Scientist: The surface this nanobody covers is a largely hydrophobic patch where helices meet strands, on a polyhydroxyalkanoic acid system family protein from Gammaproteobacteria.

The target is: MSRIYIQRDHDLDAKTLQQRAENLASQLRSEFGGDYRWEGNTVHYHYSGGIDARLTLQKDDILVDVKLGVLMLMAKKPLERKIHKYLDKHLA

The starting binder is: QVQLVESGGGMVQPGGSLRLSCAASGFTFRRAVLSWVRRAPGKGPEWVSTIIPFMGLTSYADSVKGRFTISRDNAKNTLYLQMNSLKPEDTALYYCTAIESIGGFPGGKEYRYWGQGTQVTVSS

The predicted pose of the binder on its target:
Amino acid sequence: MSRIYIQRDHDLDAKTLQQRAENLASQLRSEFGGDYRWEGNTVHYHYSGGIDARLTLQKDDILVDVKLGVLMLMAKKPLERKIHKYLDKHLA
Amino acid sequence: QVQLVESGGGMVQPGGSLRLSCAASGFTFRRAVLSWVRRAPGKGPEWVSTIIPFMGLTSYADSVKGRFTISRDNAKNTLYLQMNSLKPEDTALYYCTAIESIGGFPGGKEYRYWGQGTQVTVSS
């Protein structure tokens, strides 16, 4: 299965959480390319090289669902570790 | 039209170091997944290391982890492998390989390219 799924608790209010998620997506676009958009409480990030990610904001947690192209699986573990570090940086 | 040309191989004593280079042309280097694969005498190919174009992420075979470092220079279209603490079992023909994805994700096509290899011999 070509996916990474993360659930992470938070204690941020909705406005702060939304701003933090926006900052994360903006940083990904700025540093690595791709693009992002909001659909309701979900931010969608797409990188044509093999990343299709969704970050869903909920009252007490966030859900991260990352679909990986076959080539990105060659670095799945370091990618997953990097995702956790970005979540720590922006949503902790 | 695609070319991958490895260099930097040679003979070295155990414990020594070498740096391999792979000069690339004919494809979009900065978006490619780049790898080193080696083939020891009488053995099949063994994956050594990969660097993907996203976040600069790298991965390594357990047999080389901590001793080898893969890197890329997109301005020079060149892939590198720094090999330290070399052992006799690292003796092999080292190949540069690239995978290019055309047509985006999902639904694109992957094309794999290979170099001719550069020989590394670790011997007393």

How do they fit together?

Colleague: Every structure and outcome here is a computed prediction, not a measurement. With each chain numbered sequentially, the binder's CDR2 sets Phe54 among the target's Phe32, Tyr45 and Tyr47, while Met55 and Leu57 rest against a helix. In CDR3, Phe105 lies across the target's strands, and Ile99 meets its Leu71.

Scientist: Does glycine in place of the binder's Ile99, with tryptophan in place of Phe105, raise binding?

Colleague: It doesn't; it lowers predicted binding, and no reliable pose emerges. Glycine removes the side chain touching target Leu71, and tryptophan may be too bulky beside target Gly50 and Gly69, but either edit could be responsible.

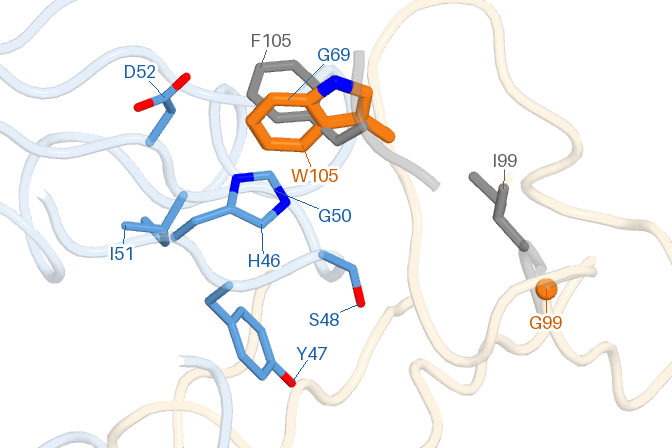
Tryptophan at 105 and glycine at 99, with target His46, Gly50 and Gly69; old side chains are gray, new ones orange and target residues blue. The close-ups each come from a single predicted structure, whose polar contacts are dashed; the discussion ignores those that don't recur across predictions.

Scientist: Does leucine in place of both Met55 and Phe105 reduce binding?

Colleague: Yes, predicted binding falls, and the binder's placement is uncertain. Met55 normally reaches target Phe32, Lys82 and Tyr86. Branched leucine may copy neither that reach nor the flat face of Phe105.

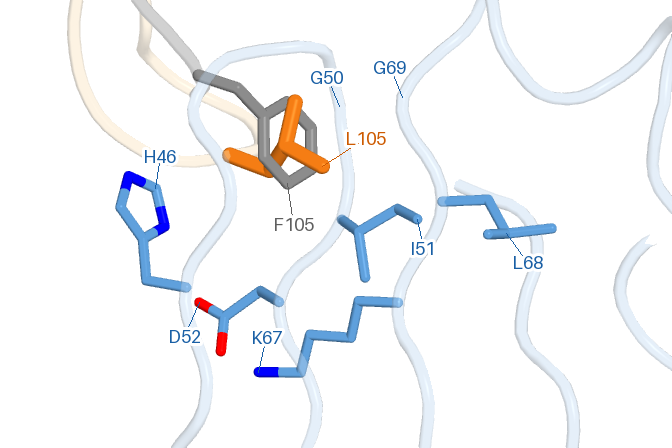
Leucine at 105, with target Gly50, Ile51 and Leu68.

Scientist: With leucine in place of Ile52, is binding stronger or weaker?

Colleague: Neither; it is predicted to be about equal, so the start remains the running best. Ile52 touches target Met72 and Ala75. Leucine is similarly sized and hydrophobic, though its pose is too uncertain to describe.

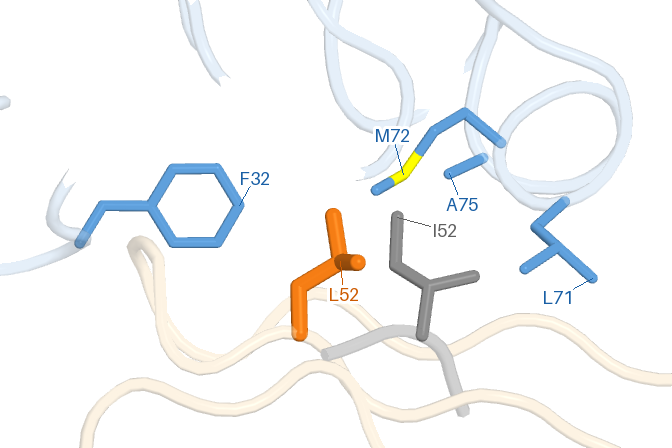
Leucine at 52, with target Met72 and Ala75.

Scientist: Say whether tryptophan in place of Ile99 raises binding.

Colleague: It does in the prediction, and this variant becomes the running best. Isoleucine meets only target Leu71, whereas tryptophan also reaches Met74. Its broad ring probably covers more of that hydrophobic helix.

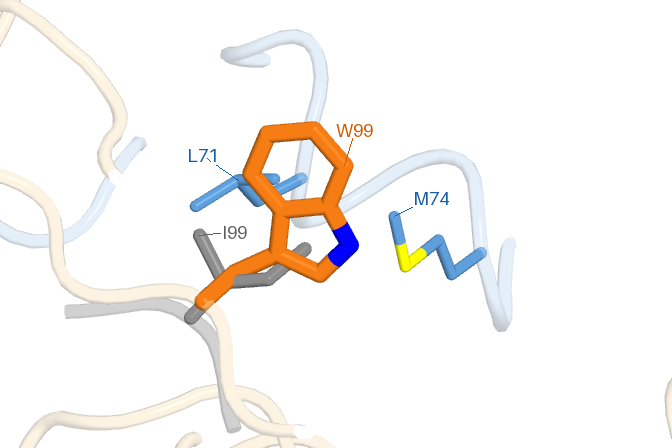
Tryptophan at 99, with target Leu71 and Met74.

Scientist: Does leucine in place of Trp99, with glycine in place of Pro106, reduce binding?

Colleague: Yes, predicted binding drops sharply, with no dependable pose. Leucine may fail to span target Leu71 and Met74. Pro106 only grazes target Met1, but replacing it could loosen CDR3.

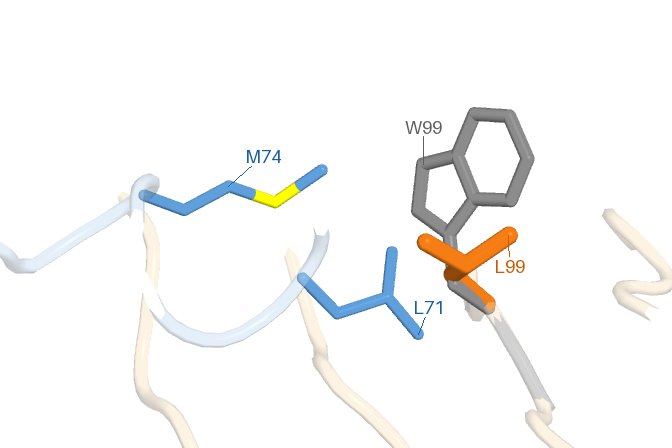
Leucine at 99, overlaid on the earlier pose, with target Leu71 and Met74.

Scientist: Stronger or weaker, with methionine in place of Arg31 and valine in place of Leu57?

Colleague: Much stronger, as modelled, and both edits join the running best. In CDR1, position 31 trades a hydrogen bond to target Ser48 for packing against Tyr47. Val57 keeps target Pro78 and Leu79 and adds Lys82, which also gains a backbone hydrogen bond from binder Met55. These gains seem to outweigh losses elsewhere, including binder Ser59's hydrogen bond to target Met74, though neither edit can be credited alone.

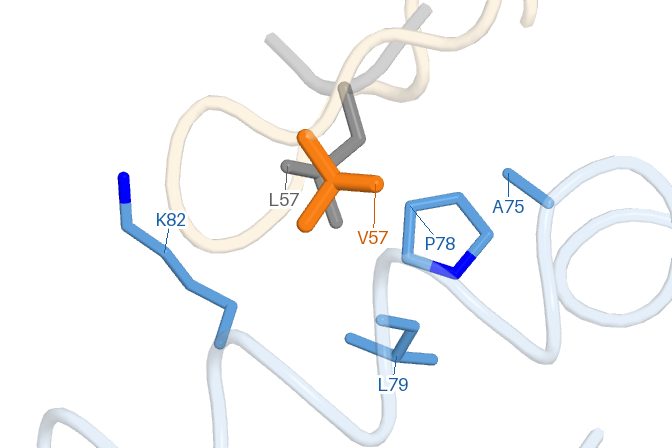
Valine at 57, with target Pro78, Leu79 and Lys82.

Scientist: Does valine in place of Met31, with tyrosine in place of Phe54, raise binding?

Colleague: It doesn't; it lowers predicted binding. Tyr54 keeps the ring's contacts and adds a hydrogen bond to target Tyr45. However, the shorter Val31 hardly reaches target Tyr47, which also loses its hydrogen bond to the backbone of binder Pro53.

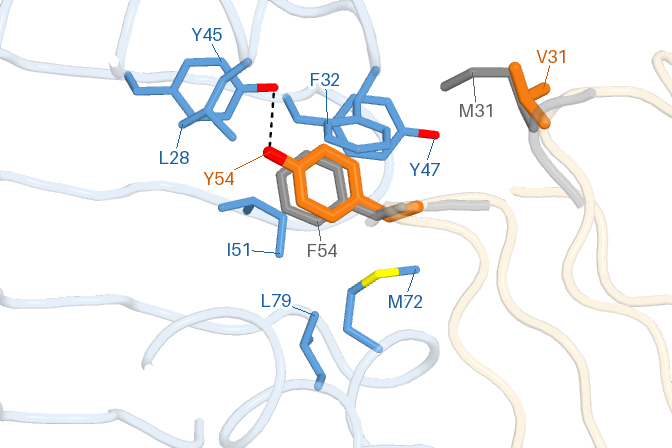
Tyrosine at 54 and valine at 31, with target Phe32, Tyr45 and Tyr47.

Scientist: Does isoleucine in place of Gly56, with serine in place of Gly104, reduce binding?

Colleague: No, predicted binding holds, and neither is kept. Where the glycines only skim the target, Ile56 rests on its Phe32 and Ser104 hydrogen-bonds to its His46. Contacts lost by binder Ile52 and Pro53 may offset those gains.

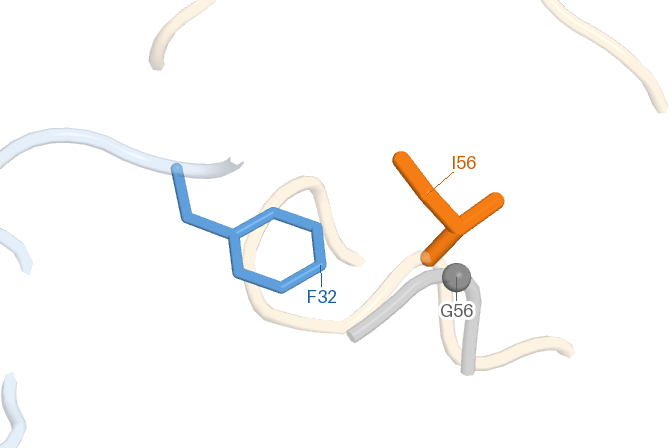
Isoleucine at 56, with target Phe32.

Scientist: Pick the word for leucine in place of Phe54: stronger or weaker?

Colleague: Weaker, by a large predicted margin. Leucine retains target Phe32 and Ile51 but loses Tyr45 and Tyr47, and binder Pro53's hydrogen bond goes too. This single edit suggests that the aromatic pocket needs a ring's size and shape as well as hydrophobicity.

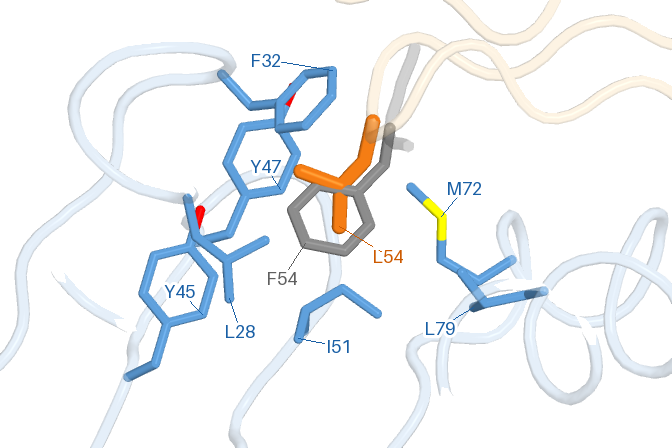
Leucine at 54, with target Phe32, Tyr45, Tyr47 and Ile51.

Scientist: Say whether glutamine in place of Phe54, with tyrosine in place of Val57, raises binding.

Colleague: It doesn't; predicted binding is far lower, and the pose is unresolved. Glutamine offers a polar amide to the aromatic pocket, and tyrosine may crowd the target helix near Pro78. Their effects can't be separated.

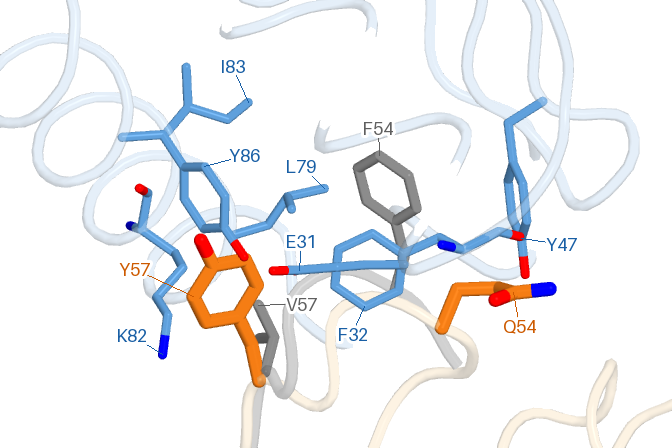
Glutamine at 54 and tyrosine at 57, overlaid on the earlier pose, with target Phe32, Tyr47 and Lys82.

Scientist: Does glutamine in place of Glu110 reduce binding?

Colleague: No, computed binding holds, and Glu110 stays. Either side chain lies against target Leu71, so the charge at this CDR3 position appears dispensable. Binder Phe105 loses its backbone hydrogen bonds to target His46 and Ser48 without evident cost.

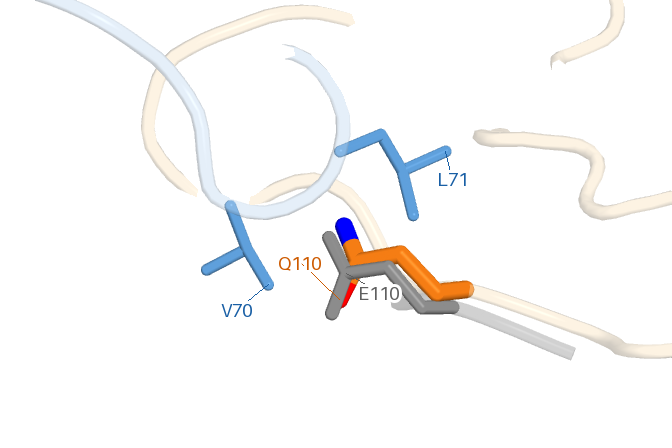
Glutamine at 110, with target Val70 and Leu71.

Scientist: Is binding stronger or weaker with phenylalanine in place of Met55?

Colleague: Weaker, in the prediction. The ring gains target Leu79 but gives up Ile83 and the backbone hydrogen bond to Lys82. The binder shifts, parting its Met31 from target Tyr47 and its Val33 from target Leu71 and Met74. Flexible methionine probably fits where a rigid ring forces an adjustment.

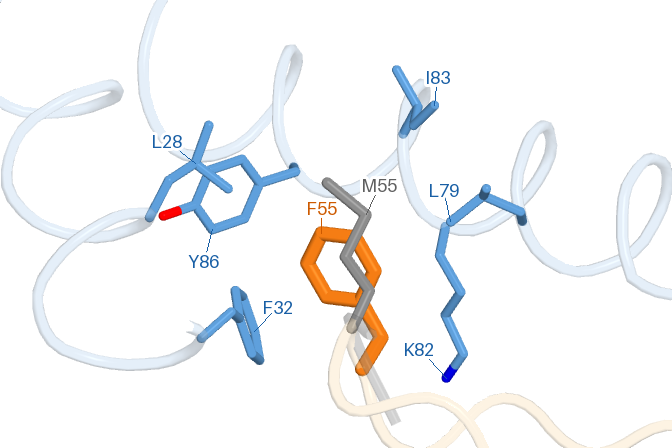
Phenylalanine at 55, with target Phe32, Lys82, Ile83 and Tyr86.

Scientist: Does aspartate in place of Gly56, with isoleucine in place of Val57, raise binding?

Colleague: It doesn't; it greatly lowers predicted binding. Asp56, like glycine, only brushes target Phe32 and Lys82, so its charge may go uncompensated. Ile57 loses target Lys82, and binder Trp99 loses target Met74. Either edit could drive the drop.

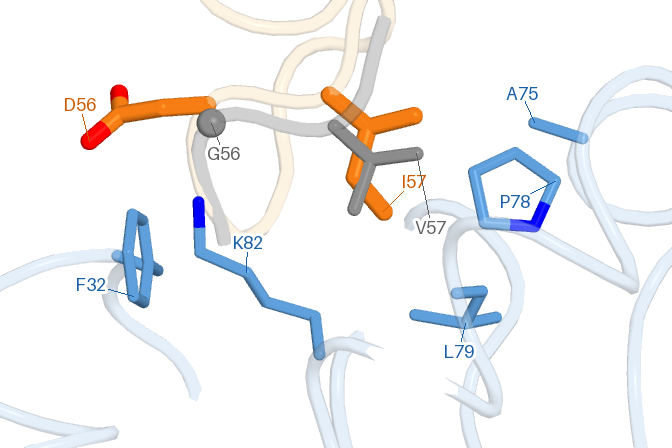
Aspartate at 56 and isoleucine at 57, with target Phe32, Pro78 and Lys82.

Scientist: Does leucine in place of Met31, with tryptophan in place of Glu110, reduce binding?

Colleague: Yes, it reduces modelled binding. Leu31 scarcely meets target Tyr47, echoing valine there, while Trp110 touches target Leu71 just as glutamate does. Methionine's lost reach is a plausible cause, though it isn't isolated.

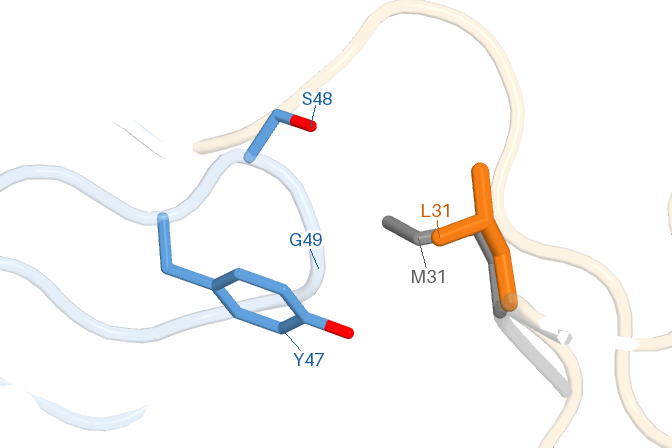
Leucine at 31, with target Tyr47, Ser48 and Gly49.

Scientist: Stronger or weaker, with phenylalanine in place of Val33 and leucine in place of Ile52?

Colleague: Stronger, as predicted, and both enter the running best. Phe33 in CDR1 keeps target Leu71 and Met74 and adds Met72. Leu52 retains only target Ala75, while binder Phe54 picks up target Met72 and Leu79. Leu52 alone is about neutral in the starting design, which points toward the larger ring at 33, although the edits may cooperate.

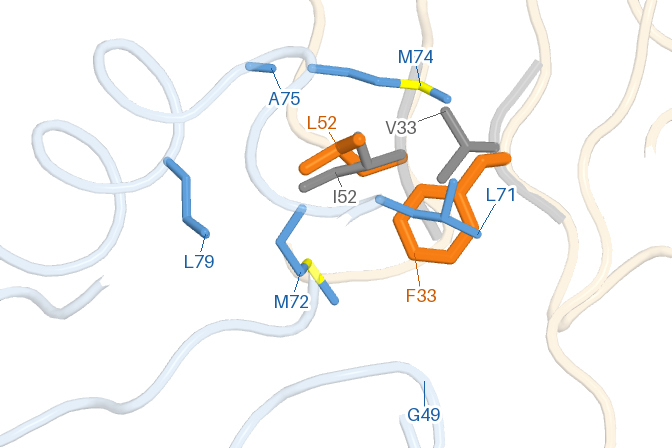
Phenylalanine at 33 and leucine at 52, with target Leu71, Met72, Met74 and Ala75.

Scientist: Say whether aspartate in place of Pro53 raises binding.

Colleague: It doesn't; predicted binding falls steeply. Proline's backbone hydrogen bond to target Tyr47 disappears, and aspartate sits at the fringe of target Glu31 and Phe32. Losing proline may reshape CDR2, and the neighboring negative charges may repel.

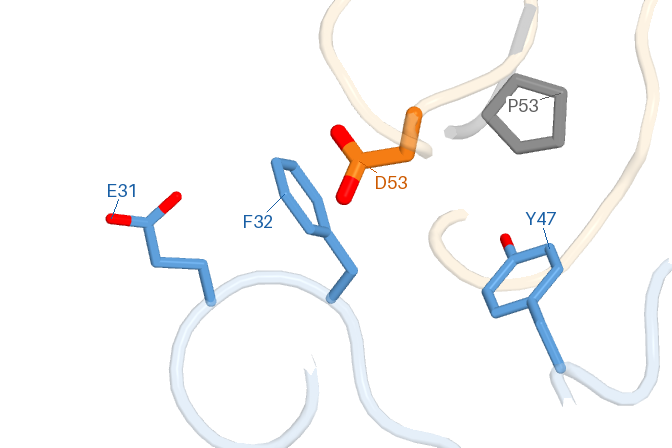
Aspartate at 53, with target Glu31, Phe32 and Tyr47.

Scientist: Does phenylalanine in place of Met55, with leucine in place of Trp99, reduce binding?

Colleague: Yes, it is predicted to reduce it severely, leaving no trustworthy pose. The edits probably disturb both Met55's fit near target Lys82 and Ile83 and Trp99's coverage of target Leu71 and Met74.

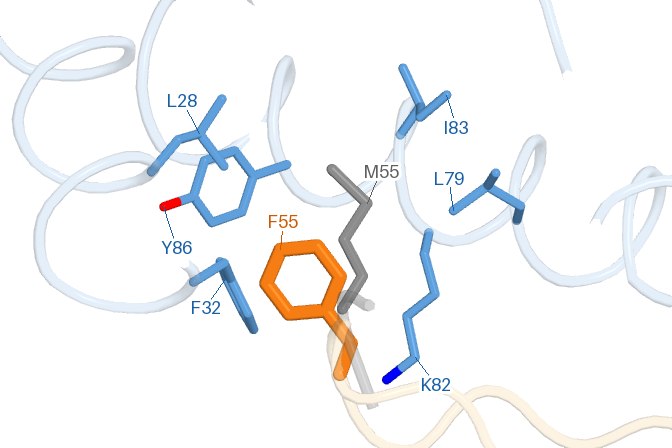
Phenylalanine at 55, with target Phe32, Lys82 and Tyr86.

Scientist: Is binding stronger or weaker with tryptophan in place of Gly56?

Colleague: Neither; the prediction is about equal, and glycine stays. Tryptophan leans on target Phe32, which glycine hardly touches. As with isoleucine, there seems to be room for bulk here but little reward.

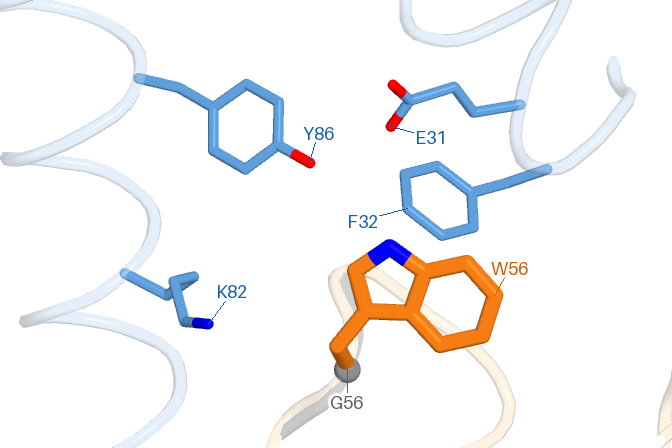
Tryptophan at 56, with target Glu31, Phe32, Lys82 and Tyr86.

Scientist: Does leucine in place of Val57, with isoleucine in place of Trp99, raise binding?

Colleague: It doesn't; restoring these starting residues makes predicted binding far weaker. Leu57 keeps valine's partners and adds target Ala75, but binder positions 99 and 33 both lose target Met74. That fits the advantage of tryptophan at 99, though Leu57 may contribute.

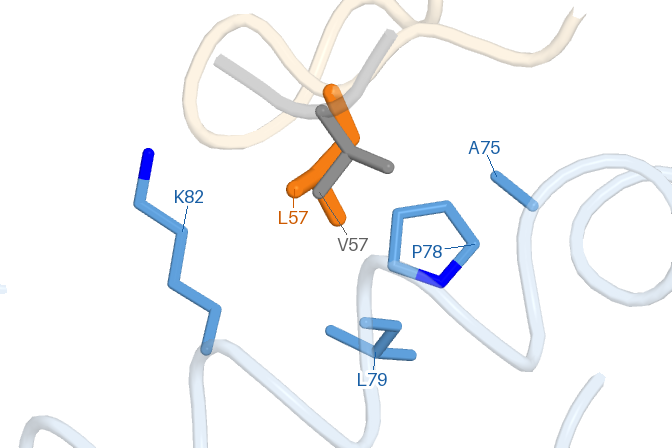
Leucine at 57, with target Ala75, Pro78, Leu79 and Lys82.

Scientist: Which design is best overall?

Colleague: The one carrying Met31, Phe33, Leu52, Val57 and Trp99. It is predicted to bind far better than the start, with a confidently modelled interface.

Its sequence is: QVQLVESGGGMVQPGGSLRLSCAASGFTFRMAFLSWVRRAPGKGPEWVSTILPFMGVTSYADSVKGRFTISRDNAKNTLYLQMNSLKPEDTALYYCTAWESIGGFPGGKEYRYWGQGTQVTVSS

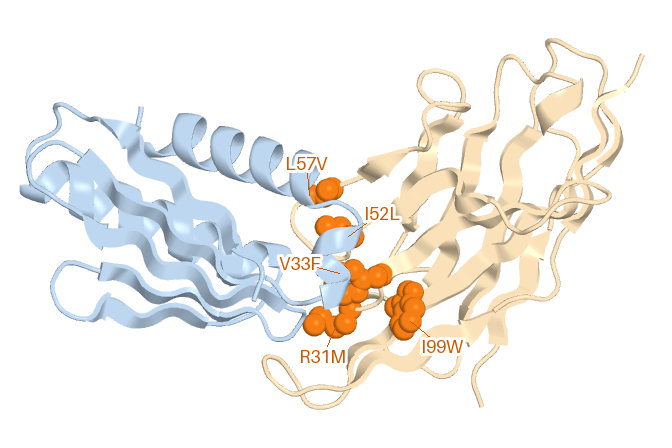
The whole final complex, with the target pale blue, the binder pale orange and side chains that differ from the start as orange spheres.

Scientist: So what does this target want from a binder?

Colleague: The predictions favor hydrophobic side chains of particular shapes. The clearest cases are phenylalanine at 54, among target Phe32, Tyr45 and Tyr47; tryptophan at 99, over target Leu71 and Met74; flexible methionine at 55, against the helix bearing target Lys82; and proline at 53. Paired edits give less direct support to phenylalanine at 33 beside target Met72, long methionine at 31 on target Tyr47, compact valine at 57, and phenylalanine at 105 across the strands.

Binder position 56 accepts hydrophobic bulk, and 110 can lose its charge, with no predicted benefit from either. The predictions argue against smaller side chains at 54 or 99, a ring at 55, and aspartate at 53 or, less certainly, at 56.